# Mutating an antibody Fv against a Chloroflexota thioredoxin

This site on thioredoxin from Chloroflexota poses a mixed chemical problem. A tryptophan, prolines and aliphatic side chains lie among charged groups, amides and exposed backbone. A binder has to cover the greasy parts while compensating any polar groups it takes away from water.

Target sequence: MDNHANLFHVSDKDFKTKVLDSAEPVIVDFWATWCGPCRAIAPVYEKLSDKFQGKMGFAKMDVDQNLRTPGDYGIQAIPTIIVFKDGKEVHRMVGPHPARLEAEIEKVLATA

Starting Fv: VH: QVQLVQSGAEVKKPGASVKVSCKGSGYTFTDYYMHWVRQAPGQRLEWIGEINPKNKLPKYNQKFKGRVTLTVDISASTAYMELSSLRSEDTAVYYCARLVRSYYYMYLDIWGQGTLVTVSS VL: DVVMTQSPLSLPVTPGEPASISCRSSQSFPEHTAKSLLNWYLQKPGQSPQLLIYGVSNRASGVPDRFSGSGSGTDFTLKISRVEAEDVGVYYCMQLGLFSSTFGQGTKVEIK

Here is the predicted structure of the unmutated complex.
């Protein structure tokens, strides 16, 4: 992601190293280019990546280009946003409204 | 105008393989995923899998893992489903169907005519 | 996998009378997610399935307005306001997910 240092793409190849092995929690946005609700979330996700830099990594995975990881996590609809901590899924949001995303992230970080 | 035309009926023995073709016409083949669905006599529709013709990546129903292979030939606008190690319970009509993706919606709008595969000893 | 359960499985109707078919999913999805996943198909005798309703409530092209769909959460309904002879066949609800898809058992609608 060109203008956001804490916003990065992940693939099936590097998901383990960039997400599961991360010392920080990593939130992952599972999305596709054709998905209108996914595009509606993107500006808020990018802004939140800047806000939570140093506390949480912000990843995106294109589900049309990566089949293994979304399949392993049982993703059936997009956007689906999952928070990972210590190599484990700790929170899942299916079709979240952009306005609720920050509050959900803060809840997860408060309980971690 | 938009059509999916499947290959003809097949009779196979247990243990054999079958390869069903599905030719798309009247649309841009690589813009739409192709799905495969079967229906055994008197039974419900059962999803087999899908393939993205642009990147050729398939997704499979785990029930068929290891026995089904989905492929495409983009130059022929044709999708293929190959099912191996056939059993009598694989006797069914096999359908291809085109996936439409539009903002919120995903649905199978055009279906092929079906291909009867009979597996008998 | 999501399990889709239809009722009734057999629905004999008198022409001109209403019909209602229920479909229940084993997973609850937010309303906008259900709109992306839940479709209805009609398979007339001797024919391929045909799309009837997409996104819970949208009629496919050429489908008469006597057909309507509704529902949210886990419960979805297809209604036919006045059954005609041409409406006989098996109706399937379908959850079309990104990584797996599931049909209900089918509801056979027939004239009594």

Binder residues are labelled heavy or light and numbered sequentially along each chain. All structures and binding outcomes here are computed predictions, not measurements. Each trial mutates the reference, meaning the best design so far.

## Light Pro30 to Phe

Q: Light Pro30, in CDR-L1, grazes target Val94. What would you expect Phe here to do to binding, if anything?

A: Probably weaken it. The variant has no reliable modelled pose, so contacts cannot explain the loss. The larger ring may not fit, or the loop may need proline's rigidity.

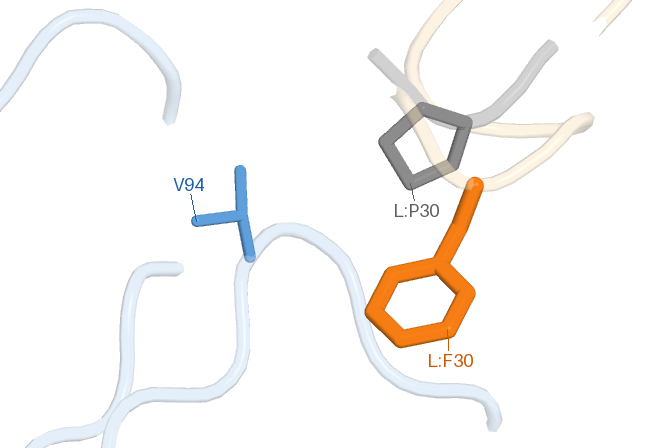
Light Pro30 to Phe beside target Val94, with the old side chain gray, the new one orange and the target blue. These views use one predicted model apiece and draw its polar contacts as dashes; the description keeps to bonds found in a majority of the models.

## Heavy Leu57 to Tyr

Q: Heavy Leu57, in CDR-H2, rests against target Leu67. Which binds more strongly, the Tyr variant or the reference?

A: The reference is predicted to bind more strongly. The variant cannot be placed with confidence, but a long, polar-tipped ring plausibly suits target Leu67 less well than a compact aliphatic partner.

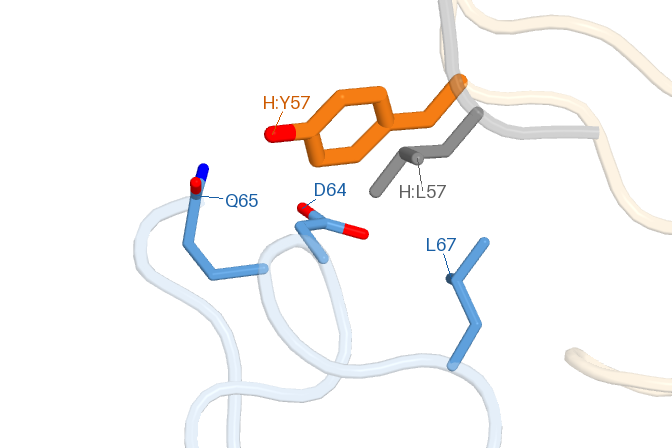
Heavy Leu57 to Tyr, with target Asp64, Gln65 and Leu67.

## Heavy Tyr33 to Thr

Q: Heavy Tyr33, in CDR-H1, hydrogen-bonds to target Asp64. How would Thr change engagement with the target?

A: It leaves predicted engagement about the same, and the reference stays. Thr makes no lasting contact, while light Leu98 trades target Ala77 for Val63. The lost hydrogen bond seems to be worth little, perhaps because water can replace it.

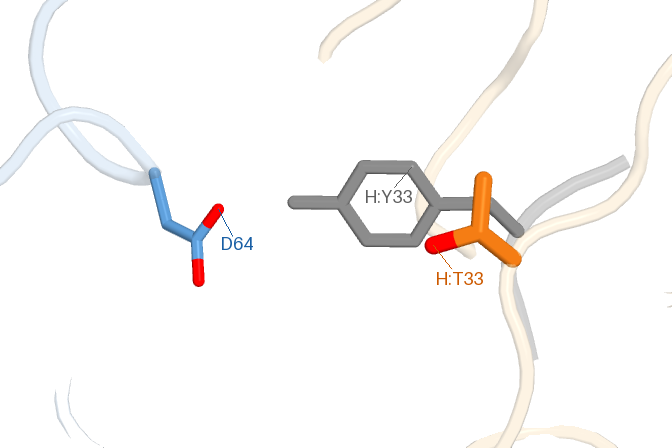
Heavy Tyr33 to Thr, with target Asp64.

## Light Phe99 to Pro and light Ser100 to Asp

Q: In CDR-L3, light Phe99 lies against target Val63, Leu67, Pro70 and Gly71. Its backbone hydrogen-bonds to target Gln76, as do the backbone and side chain of light Ser100. How would binding shift with Pro99 and Asp100?

A: It would likely weaken greatly, and no dependable pose emerges. Proline removes both the aromatic ring and a backbone NH, while aspartate brings a charge that is costly to bury. Either mutation could be responsible.

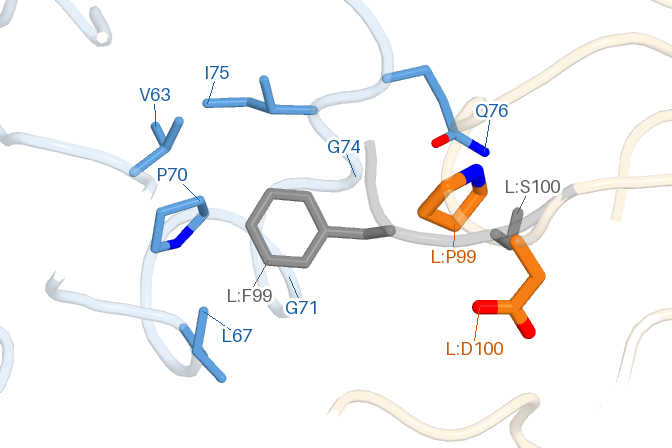
Light Phe99 to Pro and Ser100 to Asp, overlaid on the reference pose, with target Val63, Leu67, Pro70, Gly71 and Gln76.

## Light Thr33 to Ile and light Gly97 to Leu

Q: Light Thr33, in CDR-L1, contacts target Val94, and light Gly97, in CDR-L3, just reaches target Gln76. Do Ile33 and Leu97 damage the interface?

A: No, they likely benefit binding greatly, and this variant becomes the reference. Light Ile33 meets target Pro37 and Gly95, and light Leu97 lies against target Gln76. Heavy Tyr103 gains a backbone hydrogen bond with target Gly36, and light Gln27 bonds to target Gln76. Light Leu98 picks up target Val63 but loses a hydrogen bond to Gln76, and both it and light Leu37 ease away from target Ala77.

The larger hydrophobic side chains probably fill spare room, though this trial cannot divide the credit between them.

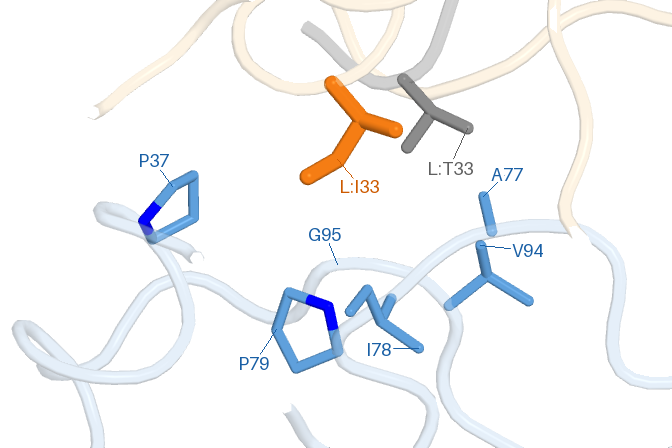
Light Thr33 to Ile, with target Pro37, Val94 and Gly95.

## Light Leu37 to Asp and light Phe99 to Leu

Q: Light Leu37, in CDR-L1, now only brushes target Ala77, while light Phe99 covers target Leu67, Pro70 and Gly71. Is a variant with Asp37 and Leu99 worse at binding than the reference?

A: Yes, it is predicted to be worse. Light Asp37 finds no stable partner, and light Leu99 sits instead on target Gly74, Ile75 and Gln76. Hydrogen bonds from light Gln27 to target Gln76 and from light His32 to the target Gly95 backbone disappear. The vacated patch, the new charge or both may be to blame.

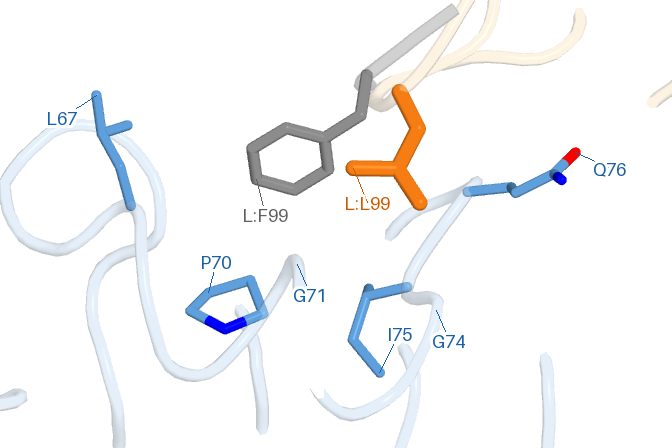
Light Phe99 to Leu, with target Leu67, Pro70, Gly71, Gly74, Ile75 and Gln76.

## Heavy Tyr103 to Gln

Q: Heavy Tyr103, in CDR-H3, leans on target Gly36 and Arg39 and bonds backbone to backbone with Gly36. What would you expect Gln to do?

A: Probably strengthen binding, and the mutation is carried forward. The backbone bond survives while the ring's packing goes, so these contacts do not explain the gain. A flexible polar side chain may be easier to accommodate beside target Arg39.

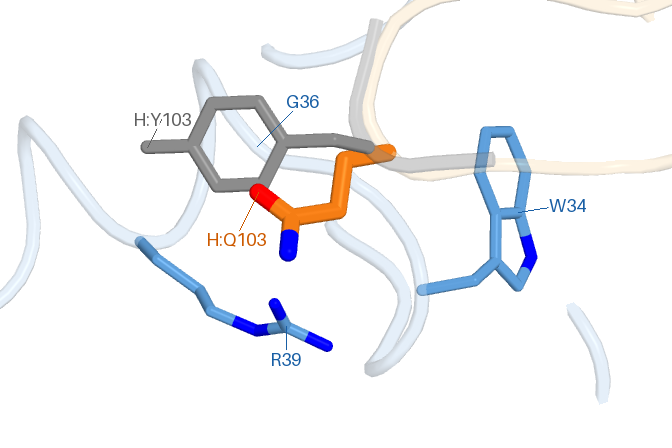
Heavy Tyr103 to Gln, with target Trp34, Gly36 and Arg39.

## Heavy Pro58 to Ala

Q: Heavy Pro58, in CDR-H2, makes glancing contact with target Leu67. How does the Ala variant rank against the reference?

A: The variant appears stronger in the prediction and becomes the reference. Alanine's contact is just as marginal, leaving the cause unclear. Releasing proline's backbone constraint might let neighbouring heavy Leu57 and Lys59 settle more comfortably.

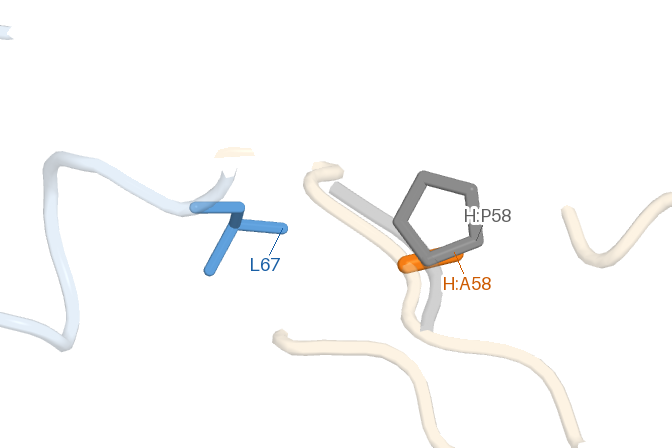
Heavy Pro58 to Ala, with target Leu67.

## Light Phe99 to Gly

Q: Light Phe99 still covers target Leu67, Pro70 and Gly71. How would Gly alter engagement?

A: It weakens predicted engagement. Glycine holds no consistent contact, and light Leu98 shifts from target Val63 and Ile75 to Ala77 and Ile78. This single mutation suggests that the ring matters, both for covering its patch and for positioning its neighbour.

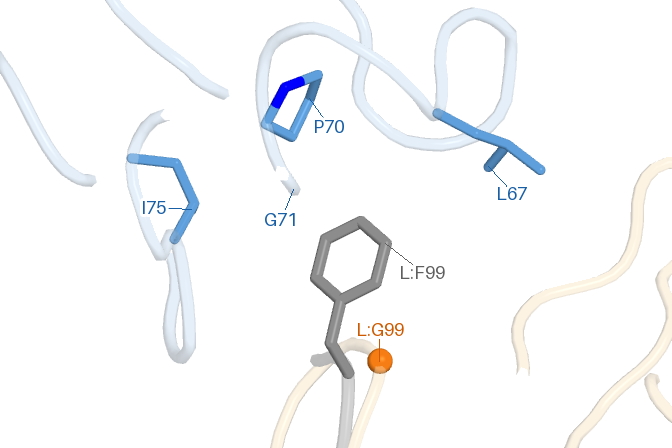
Light Phe99 to Gly, with target Leu67, Pro70, Gly71 and Ile75.

## Light Leu97 to Phe

Q: Light Leu97 presses against target Gln76. How would binding shift if the binder took on Phe here?

A: It would likely weaken. Phe still contacts target Gln76, and light Phe29 even gains target Val94, so no lost contact accounts for the result. Branched leucine may simply fit better than a broad, flat ring.

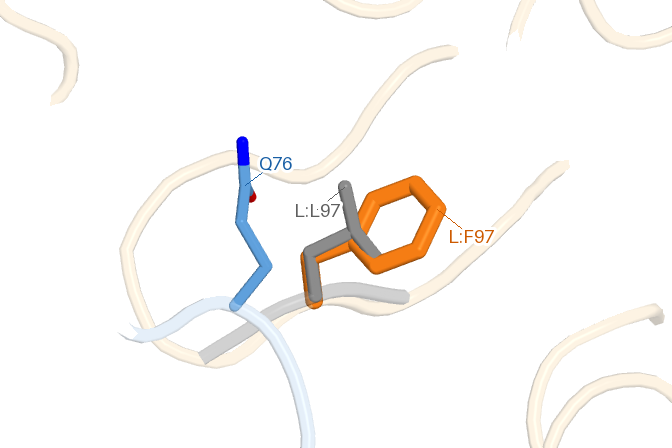
Light Leu97 to Phe, with target Gln76.

## Heavy Arg101 to Glu

Q: Heavy Arg101, in CDR-H3, lies against target Trp34 and forms a salt bridge with target Asp64. Does Glu damage the interface?

A: Yes, predicted binding suffers badly. There is no trustworthy pose to inspect, but reversing the charge probably turns attraction to target Asp64 into repulsion.

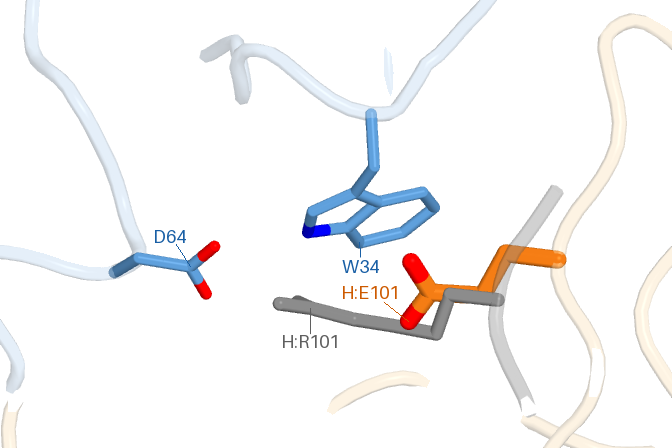
Heavy Arg101 to Glu, with target Trp34 and Asp64.

## Heavy Arg101 to Ile

Q: Heavy Arg101, with the same contacts to target Trp34 and Asp64, now becomes Ile. Is this variant worse than the reference?

A: Yes, modelled binding is worse. Ile keeps contact with target Trp34 but cannot form the salt bridge. Light Phe29 also moves from target Gln76 to Val94, which light Pro30 releases. Hydrophobic packing alone apparently cannot replace the charge pair.

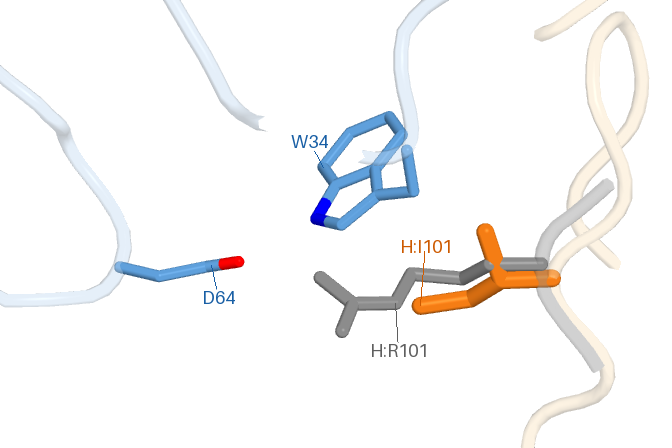
Heavy Arg101 to Ile, with target Trp34 and Asp64.

## Heavy Arg101 to Trp and light Leu97 to His

Q: Heavy Arg101 engages target Trp34 and Asp64, and light Leu97 abuts target Gln76. What would you expect from Trp101 and His97 together?

A: Probably much weaker binding. Heavy Trp101 contacts target Trp34 without the salt bridge, and light His97 scarcely reaches target Gln76. Target Asp64 now meets heavy Tyr33 and pairs with heavy Lys59, but also lies near the like charge of heavy Glu50. Light Phe29 loses target Gln76, and light Phe99 loses target Leu67. The substitute salt bridge seems not to compensate, though neither mutation's share is isolated.

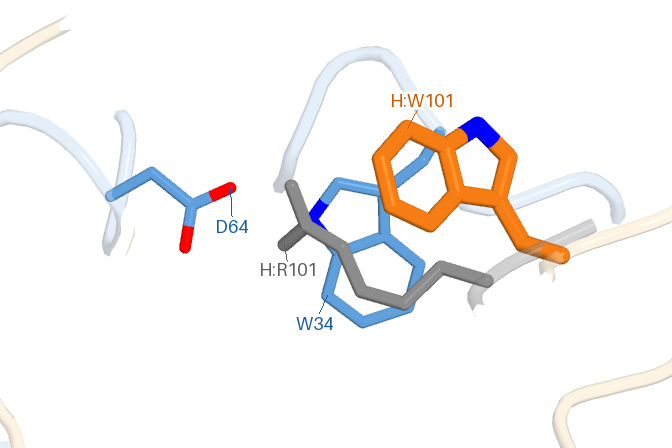
Heavy Arg101 to Trp, with target Trp34 and Asp64.

## Heavy Gln103 to Gly and light Gln27 to His

Q: In the current reference, heavy Gln103 hydrogen-bonds to target Arg39 as well as the Gly36 backbone. Light Gln27, in CDR-L1, bonds to target Gln76. Which binds more strongly, the reference or a variant with Gly103 and His27?

A: The reference does, by prediction. Heavy Gly103 keeps only the backbone bond, and light His27 just skims target Gln76. Losing either side-chain hydrogen bond could explain the drop, as could glycine's extra flexibility.

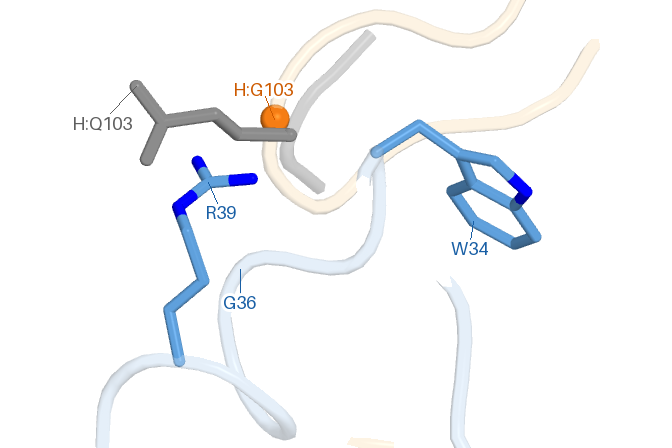
Heavy Gln103 to Gly, with target Trp34, Gly36 and Arg39.

## What this target wants from a binder

The best design carries light Thr33 to Ile, light Gly97 to Leu, heavy Tyr103 to Gln and heavy Pro58 to Ala. It is predicted to bind far better than the start, with a confidently modelled interface.

Final Fv: VH: QVQLVQSGAEVKKPGASVKVSCKGSGYTFTDYYMHWVRQAPGQRLEWIGEINPKNKLAKYNQKFKGRVTLTVDISASTAYMELSSLRSEDTAVYYCARLVRSQYYMYLDIWGQGTLVTVSS VL: DVVMTQSPLSLPVTPGEPASISCRSSQSFPEHIAKSLLNWYLQKPGQSPQLLIYGVSNRASGVPDRFSGSGSGTDFTLKISRVEAEDVGVYYCMQLLLFSSTFGQGTKVEIK

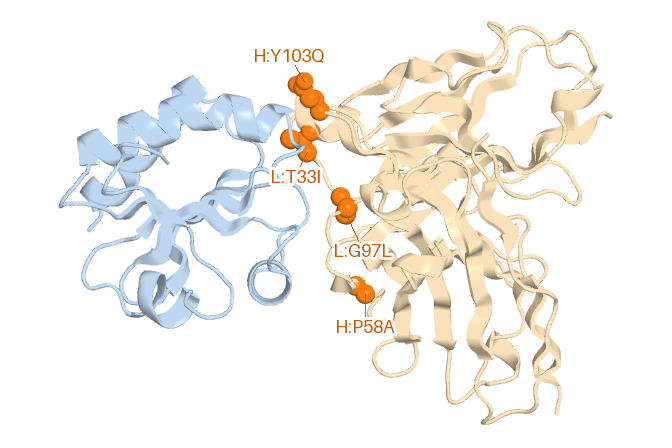
The final complex, with the target pale blue, the binder pale orange and side chains that differ from the start as orange spheres.

On the heavy chain, the predictions favor Arg101, whose long, positive side chain serves both target Trp34 and Asp64. They also favor polar Gln103 beside target Gly36 and Arg39, and aliphatic Leu57 against target Leu67, followed by Ala rather than Pro. Heavy Tyr33 appears more tolerant, at least of Thr.

On the light chain, they favor aromatic Phe99 over target Leu67, Pro70 and Gly71, and the branched hydrophobic pair Ile33 and Leu97 by target Gly95 and Gln76. Light Gln27 and the backbone of light Leu98 supply hydrogen bonds to target Gln76, though neither is tested alone.

The predictions argue against removing or, especially, reversing the charge at heavy 101, and against stripping the ring from light 99. They also disfavor the aromatic replacements tried at light 30, light 97 and heavy 57. Added bulk seems to help only where its shape suits the space.